# Side-chain changes in a nanobody designed against a cellobiose-specific IIA component

The target was the PTS system cellobiose-specific IIA component from Spiroplasma: MNKEKLEEISMGLISNSGMAKSSAMMAIQAAKEKKWSEADQLIKEAQESLATAGQIHMEVIAEEAKGNPINFSPLYMHSEDQMITAQLAVEMAVEIIYLHKNK

The starting binder was a 123-residue nanobody: QVQLQESGGGLVQAGGSLRLSCAASGQTYLIWFFGWFRQAPGKEREFVALISKKKDKTYYADSVQGRFTISRDNAETTVYLQMNSLKPEDTAVYYCAASGSISRLFLLLSSYWGQGTQVTVSS

A model of the two together, with the target as the first chain:
Amino acid sequence: MNKEKLEEISMGLISNSGMAKSSAMMAIQAAKEKKWSEADQLIKEAQESLATAGQIHMEVIAEEAKGNPINFSPLYMHSEDQMITAQLAVEMAVEIIYLHKNK
Amino acid sequence: QVQLQESGGGLVQAGGSLRLSCAASGQTYLIWFFGWFRQAPGKEREFVALISKKKDKTYYADSVQGRFTISRDNAETTVYLQMNSLKPEDTAVYYCAASGSISRLFLLLSSYWGQGTQVTVSS
């Protein structure tokens, strides 16, 4: 995998992870305002953004699975951190919404 | 969390076909990827195919490209591996895997594996 392709992948991961975090935070705000339908829709959008990030990331996963590890890239490492933190944010938002619904 | 169960393995003549199934149950909304891996006796487990949960993007090992197809049902809870033009070197235990992480550490930290199904291709 060449450097330009890895940078393209990394930017896509960062962008979609940011969208997922944004949707998750907006879902929490909607739940605080008791807008349950809006909160659920925003979680769905966050999950779709994560799915898109996962699909973009899949090429790196497949190359490593074939025994072709990528070259060192701080940008790519940053993108992995963004994906993992976005996944956690969405999972936490789901739990926070559950707590608000059951007050 | 998530349980995976493979089925469809068996004995087949070279050149033949088999279709493997992997049924996922439990908290399947946690899954981002499904994959098929295989392990022949005395060898390390190797990648066969990978599919994303939502966008149906697929990848294949070079050794199976053009012969194997990974797919999912409409409910996204069953994953299939259609294996055509089978060769004796395809003989292995085939494992279904799923990951709840979007990290590249999927192979090392995969959260969910099935028990495996034997595929034997005779010449």
């Amino acid at each position: 995998m060449n450097k330009e392709k890895l940078e393209e992948i990394s930017m896509g991961l960062i962008s979609n992870s940011g969208m997922a975090k944004s949707s998750a935070m907006m879902a929490i705000q909607a739940a605080k305002e008791k807008k349950w339908s809006e909160a659920d829709q925003l979680i769905k959008e966050a999950q779709e953004s994560l799915a898109t990030a996962g699909q973009i990331h899949m090429e790196v996963i497949a190359e490593e699975a074939k025994g072709n590890p990528i070259n060192f890239s701080p940008l790519y490492m940053h993108s992995e951190d963004q994906m993992i933190t976005a996944q956690l944010a969405v999972e936490m938002a789901v739990e926070i919404i559950y707590l608000h619904k059951n007050k | 969390q998530v349980q995976l169960q493979e089925s469809g393995g068996g004995l087949v003549q070279a050149g033949g076909s088999l279709r493997l199934s992997c049924a996922a149950s439990g908290q399947t909304y946690l899954i981002w990827f499904f994959g098929w891996f295989r392990q022949a006796p005395g060898k390390e487990r190797e990648f066969v195919a990978l599919i994303s949960k939502k966008k149906d993007k697929t990848y294949y090992a070079d050794s199976v490209q053009g012969r194997f197809t990974i797919s999912r049902d409409n409910a996204e809870t069953t994953v299939y591996l259609q294996m055509n033009s089978l060769k004796p070197e395809d003989t292995a235990v085939y494992y279904c895997a799923a990951s709840g992480s979007i990290s590249r550490l999927f192979l090392l930290l995969s959260s969910y594996w099935g028990q495996g199904t034997q595929v034997t291709v005779s010449s």

The site was largely helical, spanning target Gln47 to Lys66 and Tyr76 to Glu91, with Ile70 in a loop between them. All structures and outcomes here were computed for a modelled interface, and none was measured. Numbering is sequential along each chain and follows no antibody scheme. Each trial changed binder residues in the reference, the best design up to that point.

## Trial 1

The binder received arginine in place of Tyr59 (CDR2), with valine for Ile102 and serine for Leu107 (CDR3). The starting design had no reliable pose from which to read contacts. The changes seemed to diminish predicted affinity. The variant also lacked a dependable pose, leaving the result unexplained.

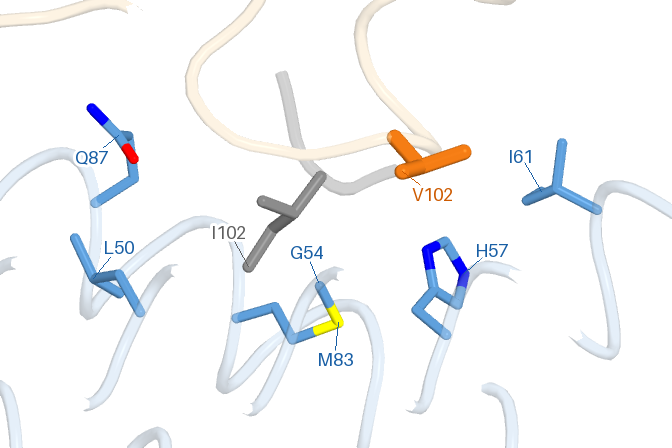
Valine (orange) in place of Ile102 (gray), with target residues including Leu50, His57 and Met83 in blue. In every panel, a dashed line is a polar contact in that particular model; the text counts only contacts that most of the models share.

## Trial 2

CDR3 took arginine in place of Leu105 and proline in place of Leu109, both leucines having unknown contacts. Following these changes, predicted binding was enhanced, and the variant became the reference. The binder now adopted a definite pose, but neither new residue steadily touched the target, suggesting an indirect effect, perhaps on loop shape.

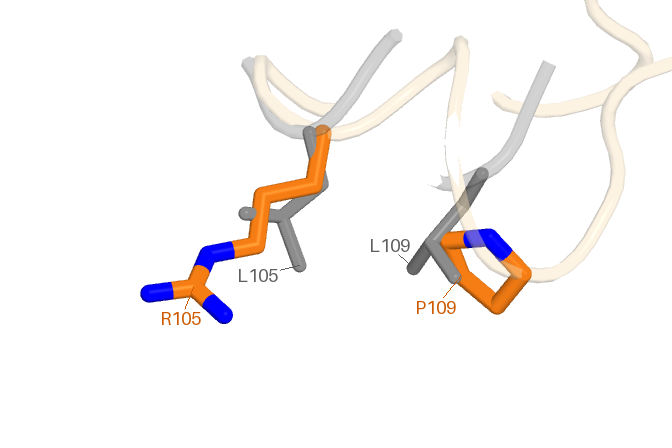
Arginine and proline in place of Leu105 and Leu109, with no target residue near enough to draw.

## Trial 3

Serine stood in place of Lys55, histidine of Lys57 and tryptophan of Phe106. The first lysine had no stable partner, the second met target Gln55, and the phenylalanine met target Ile61. The variant was a worse predicted binder than the reference. Its placement was too uncertain to reveal why.

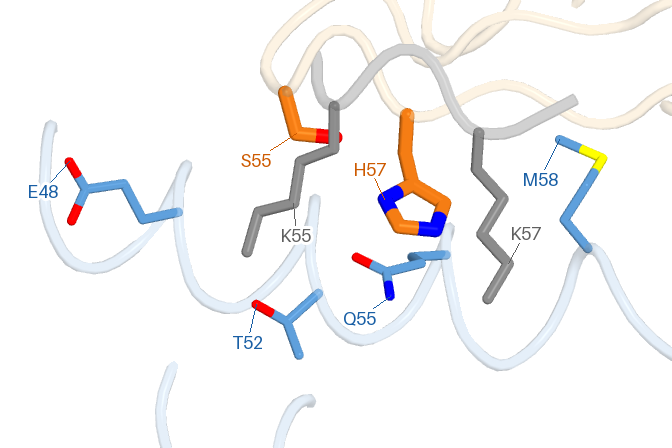
Histidine and serine in place of Lys57 and Lys55, with target Glu48, Thr52, Gln55 and Met58.

## Trial 4

Methionine went in place of Ile102, which nestled among target Leu50, Ala53, Gly54, Met83 and Gln87, and arginine in place of Ser103, which touched target Ile84. Against the reference, the variant ranked lower for predicted binding. No reliable pose emerged, possibly because the longer side chains crowded this hollow.

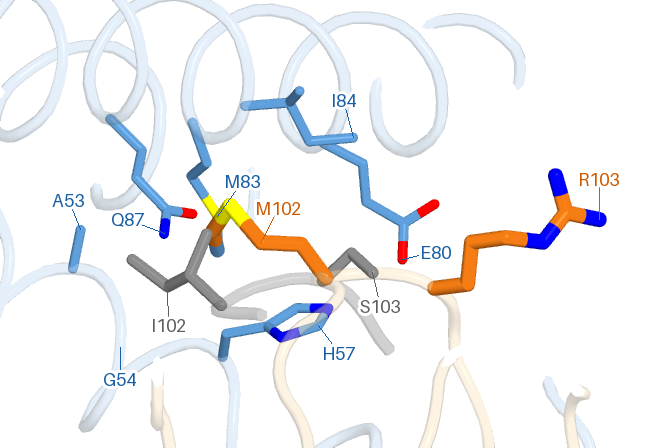
Methionine and arginine in place of Ile102 and Ser103, with target Gly54, Met83, Ile84 and Gln87.

## Trial 5

Isoleucine was tried in place of Tyr59, which lay against target Met58, Glu59 and Ala62, and methionine in place of Phe106, which met target Ile61. The pair was roughly binding-neutral in the model and was not retained. Binder Ile59 still touched target Met58 and Ala62, while the methionine made no lasting contact, suggesting that neither aromatic ring was essential.

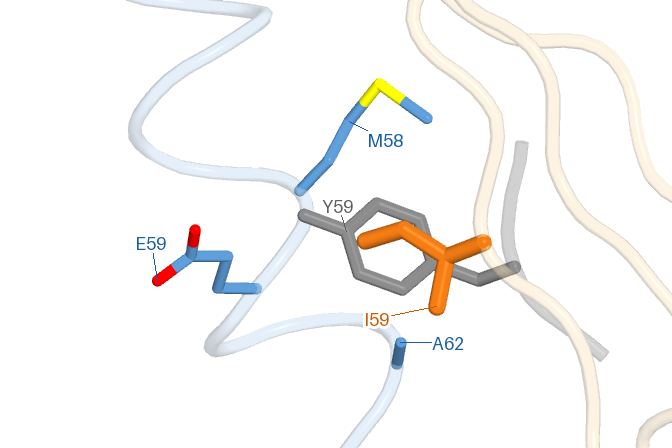
Isoleucine in place of Tyr59, with target Met58, Glu59 and Ala62.

## Trial 6

Arginine went in place of Lys57, a neighbour of target Gln55, and tyrosine in place of Arg104, which formed a salt bridge with target Glu80. The changes appeared to lower predicted affinity. The pose became uncertain, perhaps because neutral tyrosine could not preserve the charge pair.

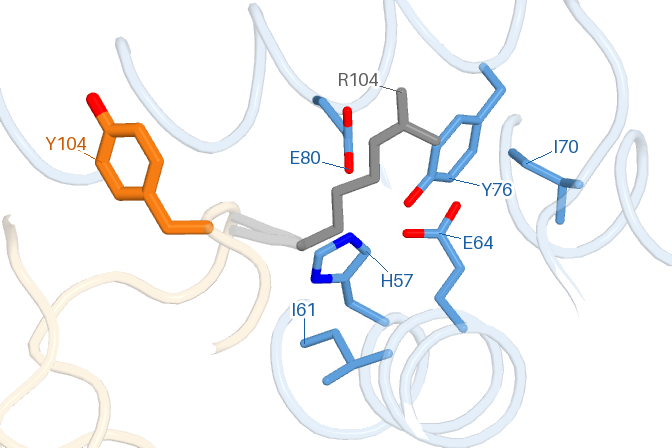
Tyrosine in place of Arg104, with target Glu64, Tyr76 and Glu80.

## Trial 7

The variant had arginine in place of Tyr59, alanine for Ile102 and isoleucine for Phe106, altering residues against target Met58, Leu50 and Ile61, respectively. Afterwards, computed binding was greatly reduced. No trustworthy pose remained, though alanine plausibly underfilled the hollow around target Leu50.

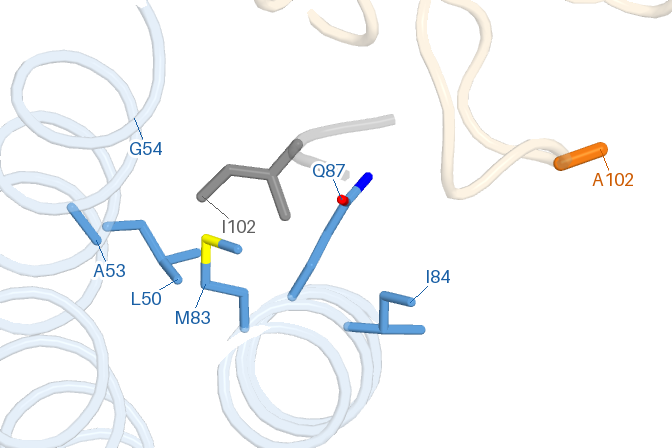
Alanine in place of Ile102, laid onto the reference pose, with target Leu50, Ala53, Met83 and Gln87.

## Trial 8

CDR2 received isoleucine in place of Leu50, arginine for Lys55 and aspartate for Tyr59. The leucine had touched target Met58, Ile61 and Ala62, the lysine nothing consistently, and the tyrosine target Met58, Glu59 and Ala62. The variant was a far better predicted binder and became the reference.

Binder Arg55 formed a salt bridge with target Glu48, rested on target Ala51, and hydrogen-bonded to target Thr52, Gln55 and the Glu48 backbone. Binder Asp59 paired with target Lys66, while the isoleucine kept target Met58 and Ile61. Elsewhere, binder Arg105 gained a salt bridge to target Glu80. Complementary charges at both ends of the helical stretch probably helped, although no change was isolated.

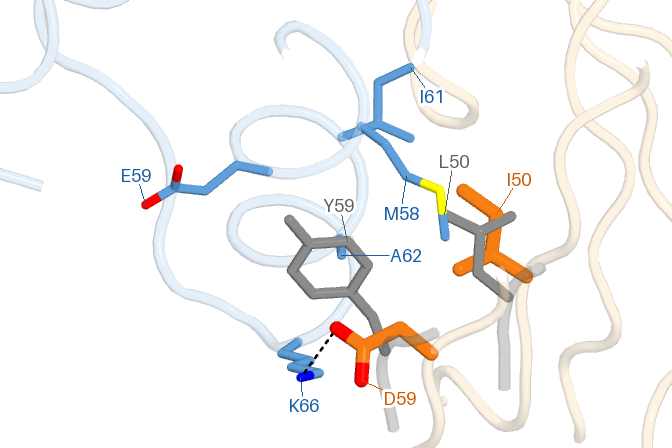
Aspartate and isoleucine in place of binder Tyr59 and Leu50, with target Met58, Ile61, Ala62 and Lys66.

## Trial 9

Glutamate stood in place of Arg55, the partner of target Glu48. Leucine replaced Lys57, which lay on target Gln55 and Met58, and glutamine replaced Leu107, which grazed target Glu64. The variant ranked far below the reference for predicted binding. The pose shifted, with the leucine adding target Gly54, the glutamine unengaged and the glutamate merely brushing target Ala51. Repulsion from target Glu48 may have contributed.

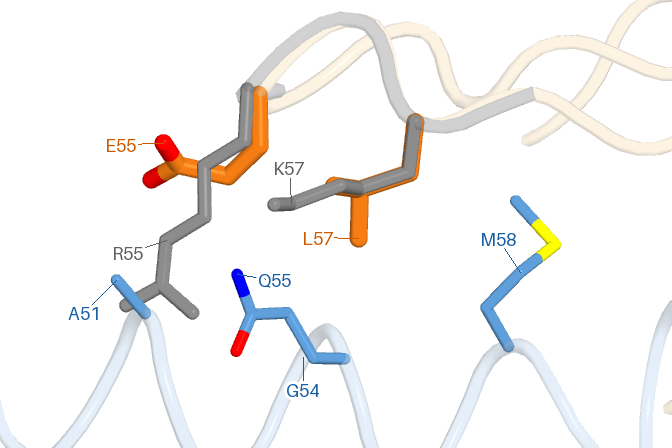
Glutamate and leucine in place of Arg55 and Lys57, with the old binder laid onto the new pose beside target Ala51, Gln55 and Met58.

## Trial 10

Tyrosine went in place of Phe33 (CDR1), which covered target Gly54, Met58 and Ile61, and leucine in place of Lys57, beside target Gln55 and Met58. Together they hindered modelled binding. The tyrosine hydrogen-bonded to target His57, but the pose moved and binder Trp32 left target Leu50. Accommodating the hydroxyl may have disturbed neighbouring packing.

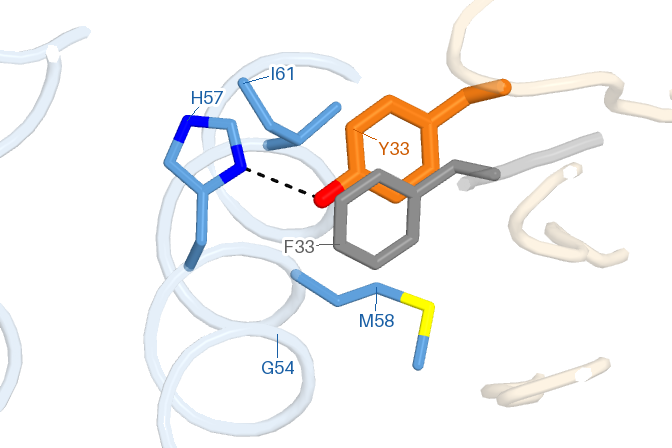
Tyrosine in place of Phe33, with target Gly54, His57, Met58 and Ile61.

## Trial 11

Tyrosine stood in place of both Phe33, on the patch around target Met58, and Asp59, the partner of target Lys66. This seemed to diminish predicted affinity sharply. In a shifted pose, binder Tyr33 hydrogen-bonded to target His57 and the Gly54 backbone, while binder Tyr59 lay on target Met58, Glu59 and Ala62. These contacts apparently could not offset the lost salt bridge and displaced packing.

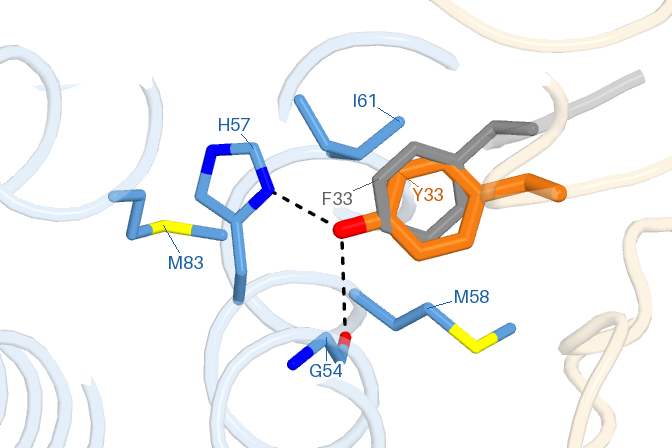
Tyrosine in place of Phe33, among target Gly54, His57, Met58, Ile61 and Met83.

## Trial 12

Leucine was put in place of both Thr58, which skimmed target Met58, and Phe106, which rested on target Ile61. Following these changes, predicted binding fell steeply. The variant could not be placed reliably, and the modest earlier contacts did not explain so large a loss.

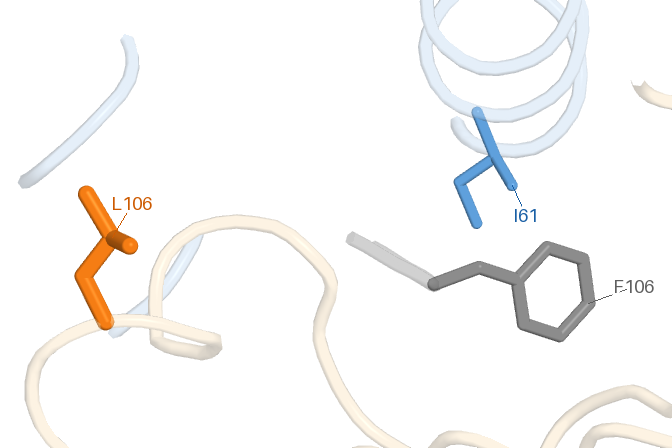
Leucine in place of Phe106, laid onto the reference pose, with target Ile61.

## Trial 13

Methionine went in place of Asp59, which met target Ala62 and Lys66, and glutamate in place of Ser101, which scarcely reached target Ile84 and Gln87. The variant was predicted to be a worse binder than the reference. Methionine contacted target Met58, Glu59 and Ala62, and glutamate target Ile84, but this packing was probably worth less than the lost charge pair.

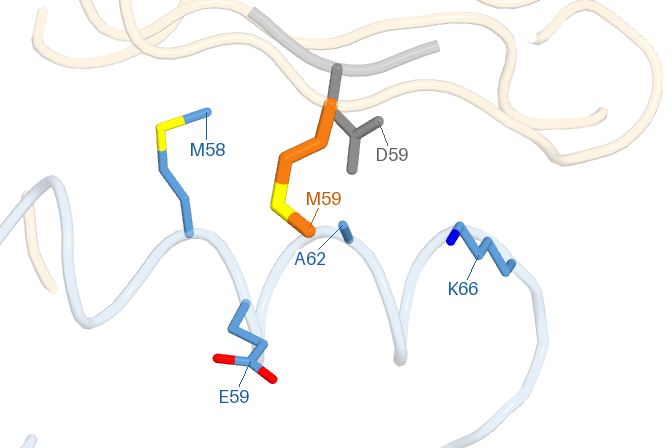
Methionine in place of Asp59, with target Met58, Glu59, Ala62 and Lys66.

## Trial 14

Leucine returned in place of Ile50, which touched target Met58 and Ile61, and arginine replaced Ser103, which touched target Glu80 and Met83. Against the reference, the variant ranked far lower for computed binding. Leucine added target Ala62 and arginine paired with target Asp81, but the pose shifted and CDR1 lost contact with target Leu50 and part of its packing on target Gly54. The bulky arginine may have displaced the binder.

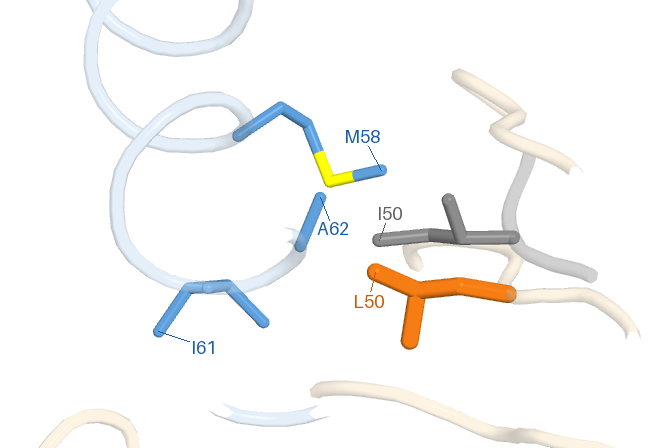
Leucine in place of Ile50, with target Met58, Ile61 and Ala62.

## Trial 15

The binder took leucine in place of Ile50, glutamate for Arg55 and tyrosine for Asp59, whose partners included target Met58, Glu48 and Lys66, respectively. The combination strongly hindered predicted binding. Leucine and tyrosine resumed their earlier packing, and glutamate hydrogen-bonded to target Gln55. Losing both salt bridges was the likely cause.

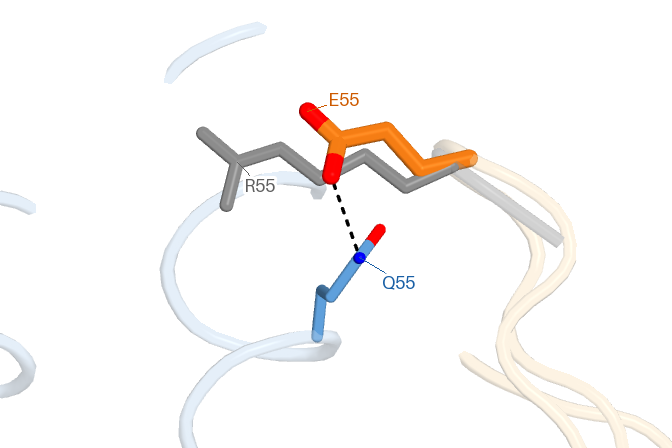
Glutamate in place of Arg55, with the old binder laid onto the new pose beside target Gln55.

## Trial 16

Tyrosine stood in place of Phe33, beside target Met58; arginine replaced Ser103, beside target Glu80 and Met83; and serine replaced Leu108, which had no regular partner. The changes seemed to reduce predicted affinity. Tyrosine again bonded to target His57, arginine paired with target Asp81, and serine stayed unengaged. Binder Trp32 and Ile102 both lost target Leu50, suggesting that polar contacts came at the expense of nonpolar fit.

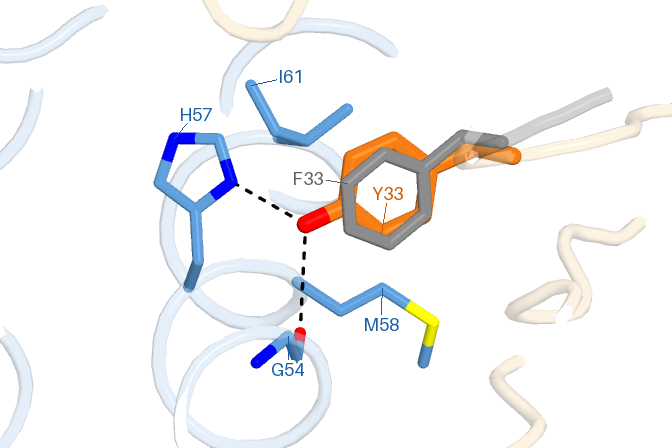
Tyrosine in place of Phe33, beside target Gly54, His57, Met58 and Ile61.

## Trial 17

Tyrosine went in place of Phe33 and Asp59, and glutamine in place of Arg55, residues that had engaged target Met58, Lys66 and Glu48, respectively. Afterwards, modelled binding was much reduced. The pose moved, the tyrosines hydrogen-bonded to target His57 and Lys66, and glutamine touched only target Ala51. Neutral groups seemed poor substitutes for the charged ones.

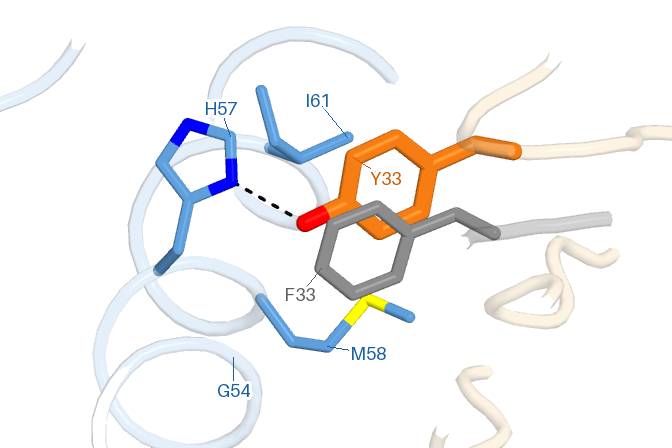
Tyrosine in place of Phe33, near target Gly54, His57, Met58 and Ile61.

## Trial 18

Tyrosine in place of Phe33, on target Gly54, Met58 and Ile61, accompanied glutamate in place of Arg55, the partner of target Glu48. The variant was a far worse predicted binder than the reference. In an altered pose, tyrosine hydrogen-bonded to target His57 and the Met58 backbone, while glutamate kept only target Ala51. Mismatched charge and lost packing on target Leu50 probably both contributed.

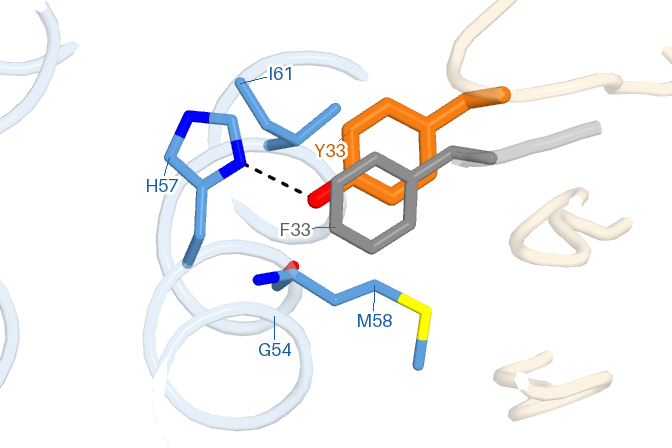
Tyrosine in place of Phe33, shown with target Gly54, His57, Met58 and Ile61.

## The resulting design

The best design came from trial 8: QVQLQESGGGLVQAGGSLRLSCAASGQTYLIWFFGWFRQAPGKEREFVAIISKKRDKTDYADSVQGRFTISRDNAETTVYLQMNSLKPEDTAVYYCAASGSISRRFLLPSSYWGQGTQVTVSS

It carried Ile50, Arg55, Asp59, Arg105 and Pro109 and ranked far above the start for predicted binding, with a moderately confident interface.

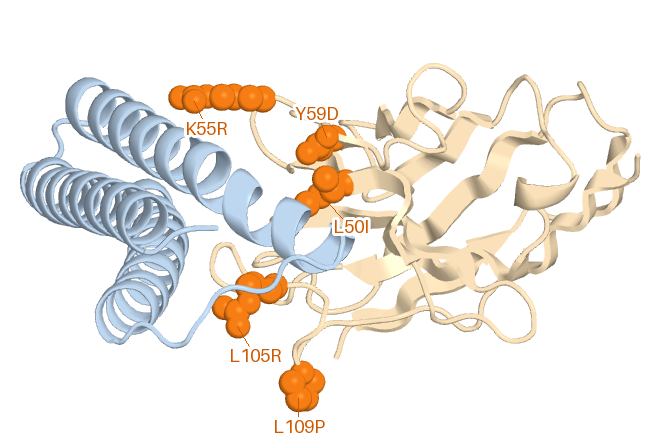
The final complex, with the target pale blue, the binder pale orange and side chains differing from the start as orange spheres.

The predictions favored a nonpolar centre bordered by complementary charges. Binder Trp32 and Ile102 supplied aromatic and branched side chains around target Leu50, Gly54 and Gln87, while binder Phe33 and Ile50 covered target Met58 and Ile61. Binder Phe106 also met target Ile61, and framework Phe37 and Phe47 of the binder met target Ala65. Around this centre, the models preferred binder Arg55 facing target Glu48, binder Asp59 facing target Lys66, and binder Arg105 between target Glu64 and Glu80.

On the binder, the predictions disfavored tyrosine at 33, glutamate or glutamine at 55, loss of the acid at 59, resizing Ile102, and arginine in place of the small Ser103. Because every change was tested alongside others, these preferences remain inferences.